# Side-chain swaps in a nanobody against a von Hippel-Lindau protein

The target is the von Hippel-Lindau disease tumor suppressor protein from Actinoplanes xinjiangensis, or possibly one domain of it.

Target sequence: MVTVLSAQREKDLRSIETDKRTEIDFVNHRDESVVIYWLDYQGARERYLVLDSGDARQQPTFVGHPWVITTMGGHSLAVVLPADRPAQATIT

Starting nanobody: QVQLVESGGGLVQPGRSLRLSCAASGYTHKIIYAAWYRQAPGKQRELVASILYSGSAKYADSVKGRFTISRDNGKNTVYLQMNSLKPEDTAVYYCNVWTDNYWGQGTQVTVSS

Predicted complex (target, then binder):
């Protein structure tokens, strides 16, 4: 399973370089669209996609690469850490 | 509108060299992992070489010492230098960037006397 952290953890996290490939299956169970960001090697957000209500996206990534989920208005919802195997992250 | 375009393939004699390029246009993300694959007729696509953002590279045993993967700092371009080519290297070569799961159309390499 992926690890879901408080959005406040974003400021302390950044991606680390690894060759350990994995995936997150983002599933949006909110009744609104969300924005999904990769946190780069400096902890800066890189916008990857907008995920509409009820939609899902299989996102290739690496172990040790945090992802940030926000509302369309920019309110931070969570930080998601990949598992060491492909796993679902349900956004509620 | 991300496009990956492979180039540099061709028909060459055994023992010669080719340099393949993979250019990503419209790609706004960092390329943090890139790979070259190849596929011969009737065979499964196989990994040839991969490279991380730092430049750290890995190779299939069949190409170690003959092929070199590299990347250009500041450009979204990945290269495959292929030396001492053999008929067994004949295939369509594809590049791929893992985090966005994009593939190019491939470039044909034919090694034949």
């Amino acid at each position: 399973m992926v690890t879901v952290l408080s959005a406040q953890r974003e400021k302390d996290l950044r991606s680390i370089e690894t060759d350990k490939r994995t995936e997150i299956d983002f599933v949006n169970h909110r009744d609104e669209s969300v924005v999904i960001y990769w946190l780069d090697y400096q902890g800066a957000r890189e916008r990857y996609l907008v995920l509409d209500s009820g939609d899902a996206r299989q996102q290739p990534t690496f172990v040790g690469h945090p992802w940030v989920i926000t509302t369309m208005g920019g309110h931070s919802l969570a930080v998601v850490l990949p598992a060491d195997r492909p796993a679902q992250a349900t956004i509620t | 509108q991300v496009q990956l375009v492979e180039s540099g393939g061709g028909l060459v004699q055994p023992g010669r060299s080719l340099r393949l390029s993979c250019a990503a246009s419209g790609y706004t993300h960092k390329i943090i992992y890139a790979a070259w694959y190849r596929q011969a007729p009737g065979k499964q696509r196989e990994l040839v070489a991969s490279i991380l953002y730092s430049g750290s590279a890995k190779y299939a045993d069949s190409v170690k010492g003959r092929f070199t993967i590299s990347r250009d700092n500041g450009k979204n371009t990945v290269y495959l230098q292929m030396n001492s080519l053999k008929p067994e290297d004949t295939a369509v070569y594809y590049c791929n960037v893992w985090t966005d799961n994009y593939w190019g159309q491939g470039t044909q390499v034919t090694v034949s006397s």

Every structure and every effect on binding described here is a computed prediction, not a measurement.

## 1. Y33R+W98S

Q: The binder's Y33 in CDR1 and W98 in CDR3 both rest against target R21 and F62. Y33 also hydrogen-bonds to R21, and W98 to the target's T61 backbone. What does Y33R+W98S do?

A: It is predicted to strengthen binding, and this candidate becomes the template for further swaps. R33 stays on F62 and forms a salt bridge with target D19, S98 makes no lasting contact, and binder I32 reaches target H65. The new charge pair may outweigh repulsion from nearby R21, though neither swap is tested alone.

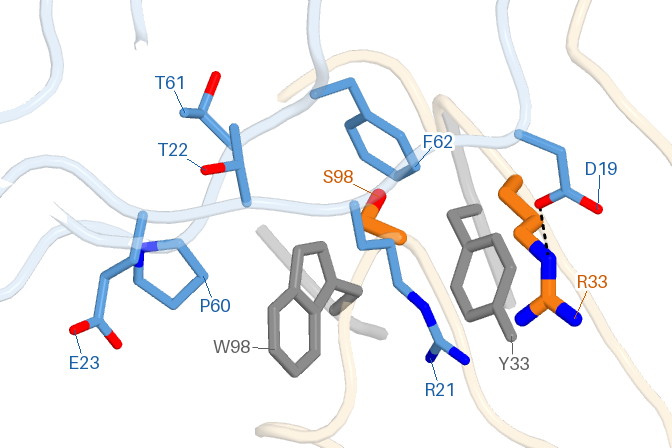
Y33R+W98S, with old side chains gray, new ones orange, and target residues including D19, R21, T61 and F62 blue. Throughout, dashed lines are the polar contacts of just the one model drawn; the text counts only contacts that most of the models share.

## 2. L52G+S98N

Q: In CDR2, L52 lies against the target's loop residues E17 and D19, while binder S98 has no steady partner. How does L52G+S98N fare?

A: Affinity is expected to fall sharply, and no reliable bound arrangement emerges. Glycine removes the packing side chain and may loosen CDR2.

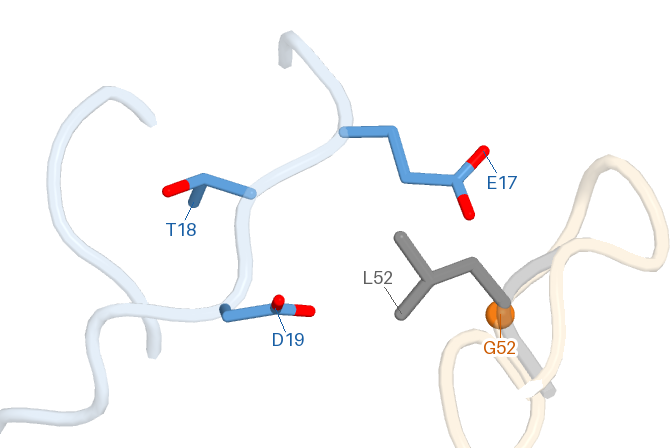
L52G beside target E17, T18 and D19.

## 3. L52K+Y53F

Q: Binder L52 touches target E17 and D19. Its neighbor Y53 leans on target Y41 and makes a backbone hydrogen bond to E17. What follows from L52K+Y53F?

A: The pair is predicted to impair binding severely, leaving the nanobody's placement uncertain. Lysine might seem suited to an acidic loop, but losing leucine's shape or tyrosine's hydroxyl could cost more than the charge offers.

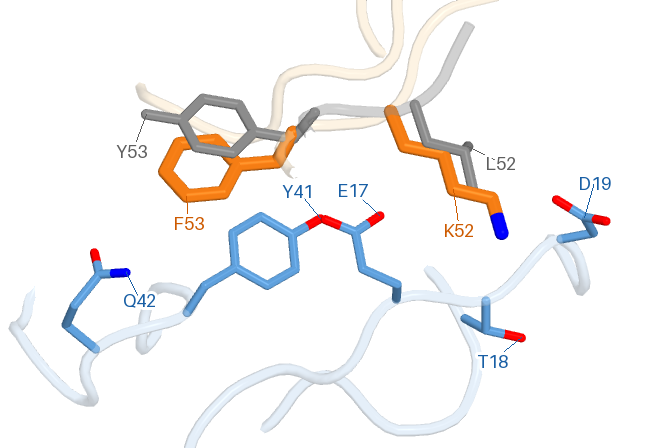
L52K+Y53F near target E17, D19 and Y41.

## 4. S54T+N101D

Q: S54 in CDR2 hydrogen-bonds to target E17 through both backbone and side chain, and N101 in CDR3 has no regular contact. What about S54T+N101D?

A: Predicted binding weakens greatly, with no dependable complex to inspect. Threonine's methyl group may crowd the bonds to E17, or the added negative charge may be unfavorable.

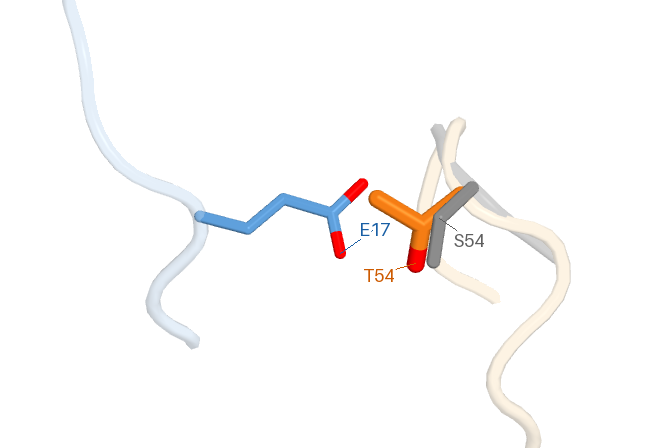
S54T by target E17, overlaid on the template's pose.

## 5. I32T+Y53F+N101R

Q: I32 in CDR1 sits against target W38, F62 and H65. Binder Y53 meets target E17 and Y41, and binder N101 is unengaged. Does I32T+Y53F+N101R change binding?

A: It is expected to reduce affinity markedly, and the bound geometry is unresolved. A small, polar threonine plausibly covers the aromatic patch poorly, although the other swaps may contribute.

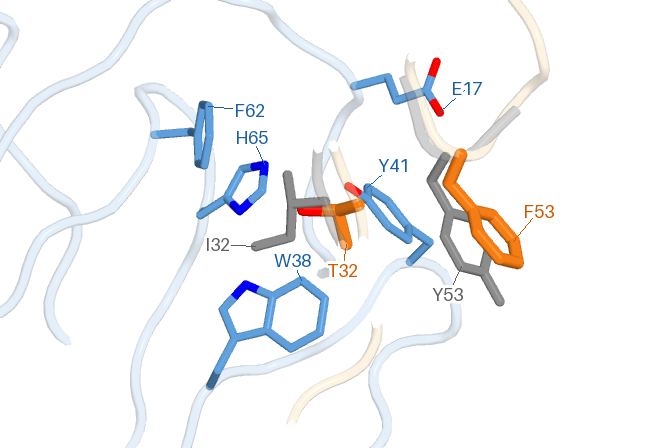
I32T+Y53F on the template's pose, with target E17, W38, Y41, F62 and H65.

## 6. H29I+K30R+I32L

Q: Within CDR1, H29 touches target Y48, K30 lies on target W38 and salt-bridges to D40 and E46, and I32 covers the aromatic patch. What does H29I+K30R+I32L bring?

A: This candidate is predicted to weaken binding substantially and cannot be placed with confidence. H29I changes the chemistry most, removing a side chain able to hydrogen-bond, so it is a reasonable but unproven suspect.

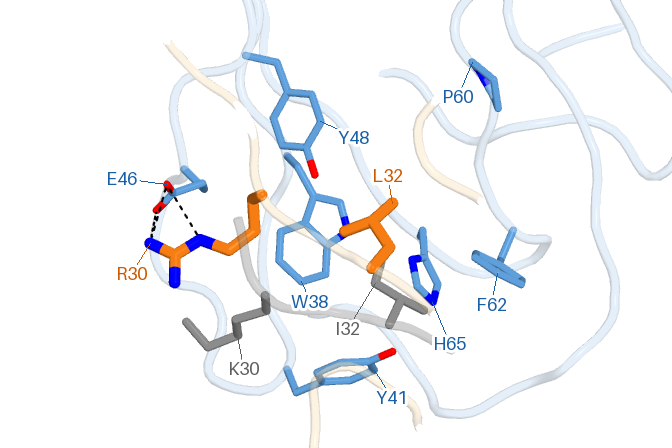
K30R+I32L among target W38, Y41, E46 and F62.

## 7. H29L+R33Y+D100E

Q: Binder H29 rests on target Y48, binder R33 contacts target D19 and F62, and D100 in CDR3 lacks a steady partner. How does H29L+R33Y+D100E compare with the template?

A: Affinity is expected to be far lower. No trustworthy contacts emerge, but tyrosine cannot keep the D19 salt bridge, and leucine removes the polar character of position 29. Both could matter.

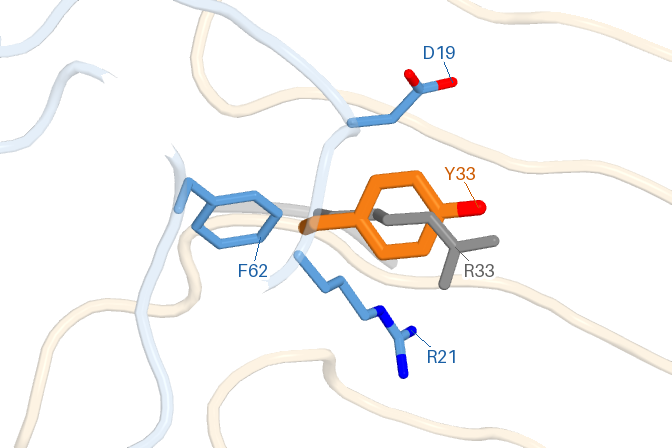
R33Y with target D19, R21 and F62.

## 8. R33Y+K58N+D100E

Q: Target D19 pairs with binder R33 and is only grazed by K58 in CDR2, while binder D100 stays free. What happens with R33Y+K58N+D100E?

A: The swaps are predicted to impair binding. Y33 lies against target R21 and F62, N58 skims D19, and E100 brushes R21, while binder I32 trades target H65 for Y41. Losing the salt bridge is a likely contributor.

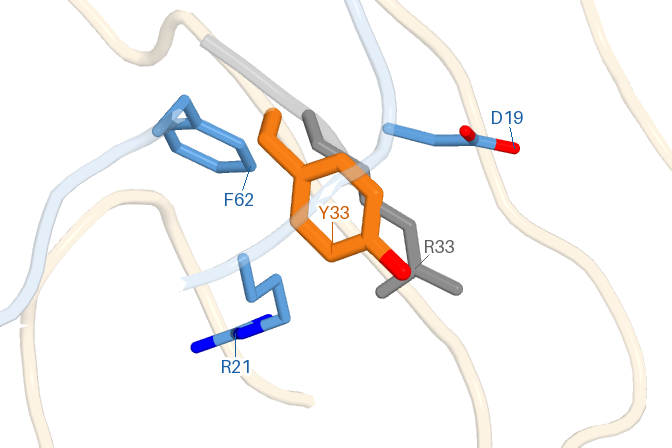
R33Y amid target D19, R21 and F62.

## 9. H29V+Y53N

Q: The binder's H29 and Y53 each lean on a target tyrosine, Y48 and Y41 respectively, and Y53's backbone bonds to target E17. What is the effect of H29V+Y53N?

A: Binding is predicted to weaken drastically, and no clear docking position is found. Smaller side chains probably give up packing against both target rings.

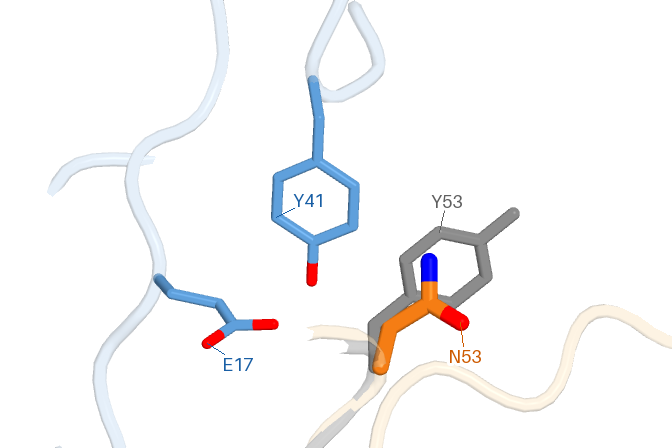
Y53N superimposed on the template's pose, near target E17 and Y41.

## 10. L52V+S98Y

Q: Binder L52 sits along target E17 and D19, whereas binder S98 makes no consistent contact. Where does L52V+S98Y lead?

A: It is expected to reduce affinity steeply, with an uncertain bound structure. The shorter, beta-branched valine may fail to reach the acidic loop, though its effect is not isolated.

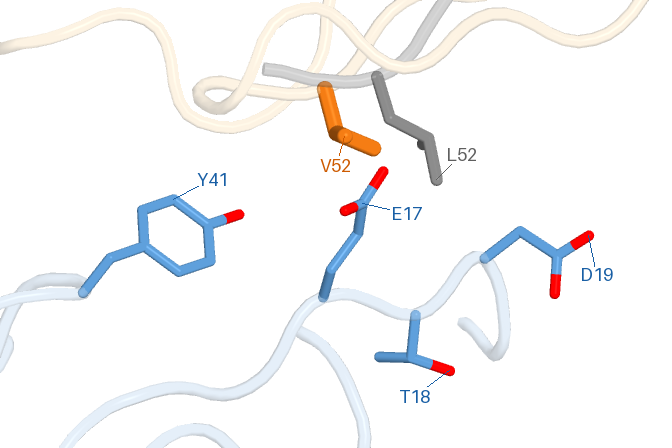
L52V next to target E17, T18, D19 and Y41.

## 11. Y53F+S54N+D100I

Q: Binder Y53 and S54 both hydrogen-bond to target E17, Y53 also meets target Y41, and binder D100 is unpaired. What comes of Y53F+S54N+D100I?

A: A large loss of binding is predicted, without a credible pose. Asparagine may not reproduce serine's close fit to E17, but no contacts are available to confirm this.

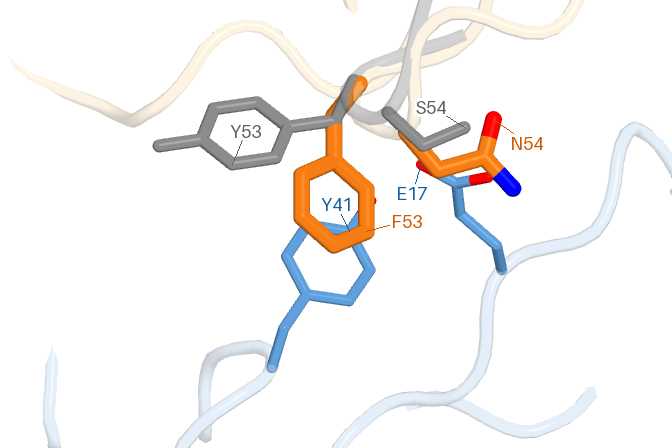
Y53F+S54N laid over the template's pose, with target E17 and Y41.

## 12. S50N+D100Y

Q: S50 in CDR2 just reaches target D19, and binder D100 has no stable contact. How does S50N+D100Y turn out?

A: The combination is predicted to impair binding heavily, and the complex is poorly defined. The old contacts do not explain this, though larger side chains might crowd the interface rim.

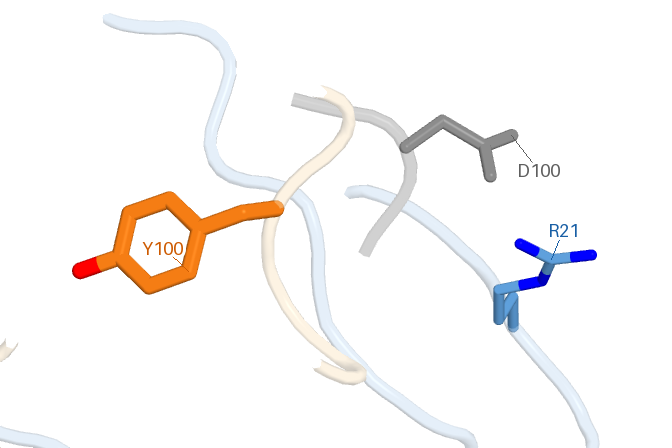
D100Y near target R21, placed on the template's pose.

## 13. Y27F+I32V+Y53D

Q: In the binder, Y27 of CDR1 has no steady contact, I32 touches target W38, F62 and H65, and Y53 engages target E17 and Y41. What does Y27F+I32V+Y53D do?

A: Expected affinity drops far below the template's, and the binding mode is unclear. Valine offers the aromatic patch less surface, and aspartate may be repelled by E17.

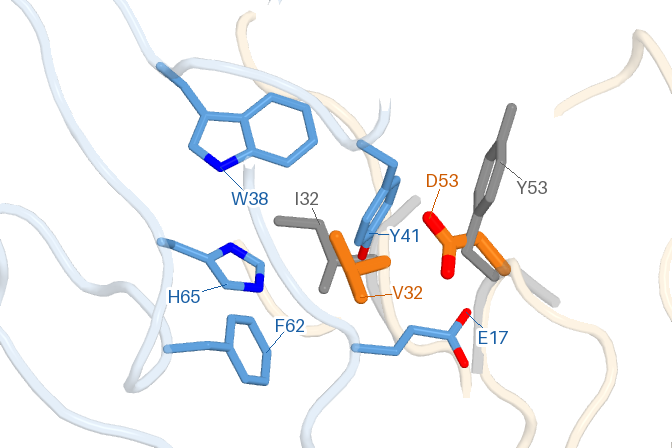
I32V+Y53D overlaid on the template's pose, with target E17, W38, Y41, F62 and H65.

## 14. Y27H+I32H+S54G

Q: Binder Y27 is unengaged, I32 covers the patch around target W38, and binder S54 holds target E17. What about Y27H+I32H+S54G?

A: These swaps are predicted to weaken binding greatly and yield no convincing complex. Histidine may be too polar for the patch, and glycine lacks the hydroxyl that bonds to E17.

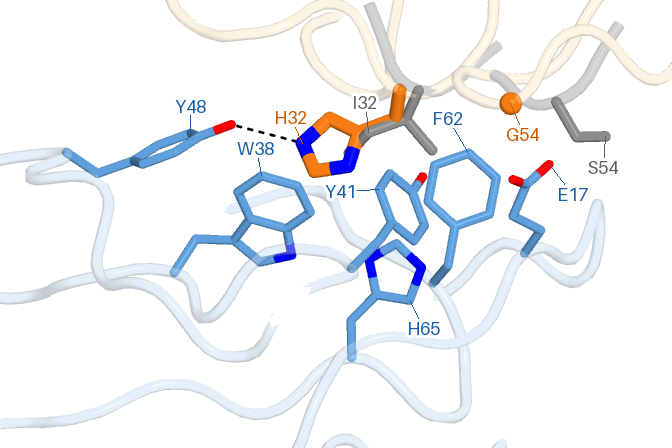
I32H+S54G with target residues including E17, W38, F62 and H65.

## 15. I32L+T99S

Q: Binder I32 contacts target W38, F62 and H65, and T99 in CDR3 rests on target P60 and F62. How does I32L+T99S fare?

A: It is expected to enhance affinity and becomes the template. L32 keeps W38 and F62 while exchanging H65 for target Y41, S99 only brushes P60, and binder R33 now presses against target R21. Leucine may fit the aromatic patch better while staying hydrophobic, but T99S could share the credit.

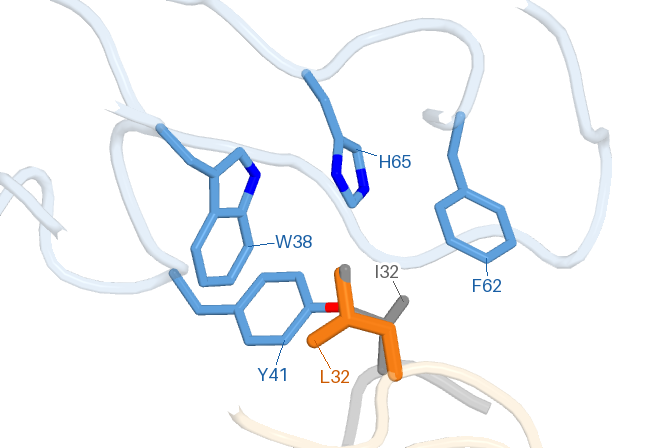
I32L among target W38, Y41, F62 and H65.

## 16. H29R+K30R+S98Y

Q: Binder H29 now hydrogen-bonds to target E46 and touches Y48. Binder K30 lies on target W38 and salt-bridges to D40 and E46, while binder S98 has no partner. What follows from H29R+K30R+S98Y?

A: Binding is predicted to improve, and all three swaps enter the template. R29 lies along Y48 and hydrogen-bonds to its backbone. R30 keeps lysine's contacts and adds packing against D40. Y98 settles against target R21, P60 and F62 and bonds to the T22 backbone, while binder N101 reaches P60. Extra packing and backbone hydrogen bonds plausibly act together.

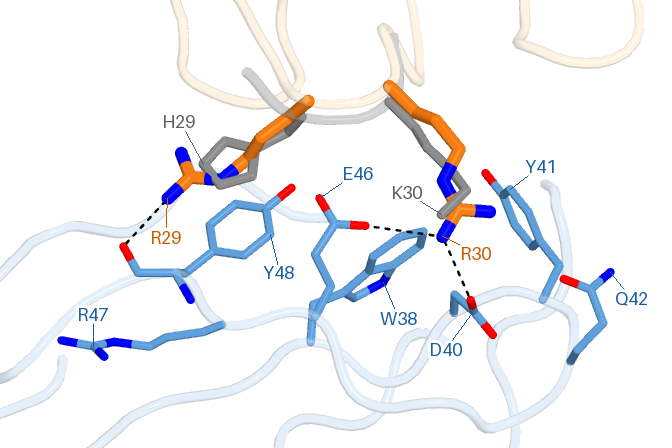
H29R+K30R near target W38, D40, E46 and Y48.

## 17. D100T+N101E

Q: Binder D100 lightly touches the target's strand residues Y48, Q59 and P60, and binder N101 sits against P60. What does D100T+N101E do?

A: It is expected to reduce affinity sharply and gives no reliable pose, so the template stands. Moving the negative charge along CDR3 may disturb the loop, but the contacts leave the cause open.

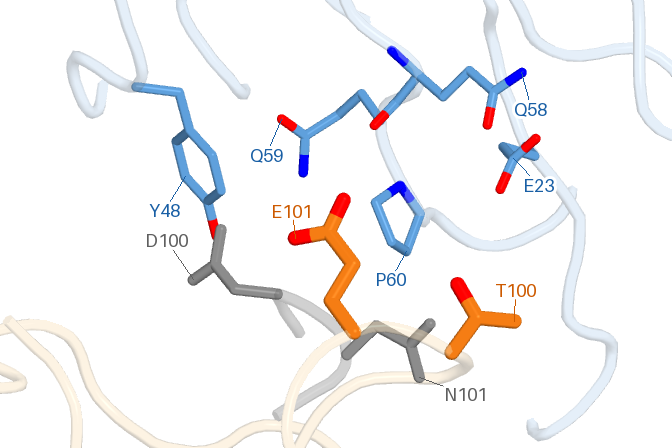
D100T+N101E on the template's pose, near target Y48, Q59 and P60.

## The resulting design

The best design is candidate 16, carrying H29R+K30R+I32L+Y33R+W98Y+T99S relative to the start. It is predicted to bind far more strongly than the starting nanobody, with a confidently modelled interface.

Final sequence: QVQLVESGGGLVQPGRSLRLSCAASGYTRRILRAAWYRQAPGKQRELVASILYSGSAKYADSVKGRFTISRDNGKNTVYLQMNSLKPEDTAVYYCNVYSDNYWGQGTQVTVSS

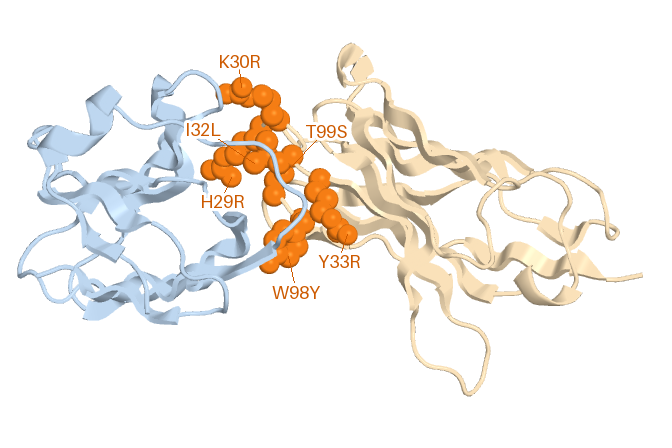
The final complex, with the target pale blue, the binder pale orange, and side chains that differ from the start as orange spheres.

## What does this target want from a binder?

In CDR1, the predictions favor long, basic side chains around a hydrophobic one: R29 along target Y48, R30 at target D40 and E46, and L32 on target W38, Y41 and F62. They also favor arginine over tyrosine at binder position 33. Its salt bridge to target D19 is absent from the final model, where it packs against target R21 and F62 and binder K58 pairs with D19.

In CDR2, they favor keeping L52, Y53 and S54, which supply packing and hydrogen bonds along the target's E17 to D19 loop. In CDR3, the preferred design has tyrosine at 98, offering a ring to target R21, P60 and F62 and a hydroxyl to the T22 backbone. The binder's N101 and framework Y37 add contacts with P60 and R21, respectively.

The predictions argue against altering binder positions 52 to 54, placing aliphatic residues at 29, using smaller or polar residues at 32, or replacing D100 or N101. These warnings are inferences, because every swap comes with others. K30R, I32L and S98Y each appear in a candidate with much weaker predicted binding, yet all belong to the design the predictions favor most.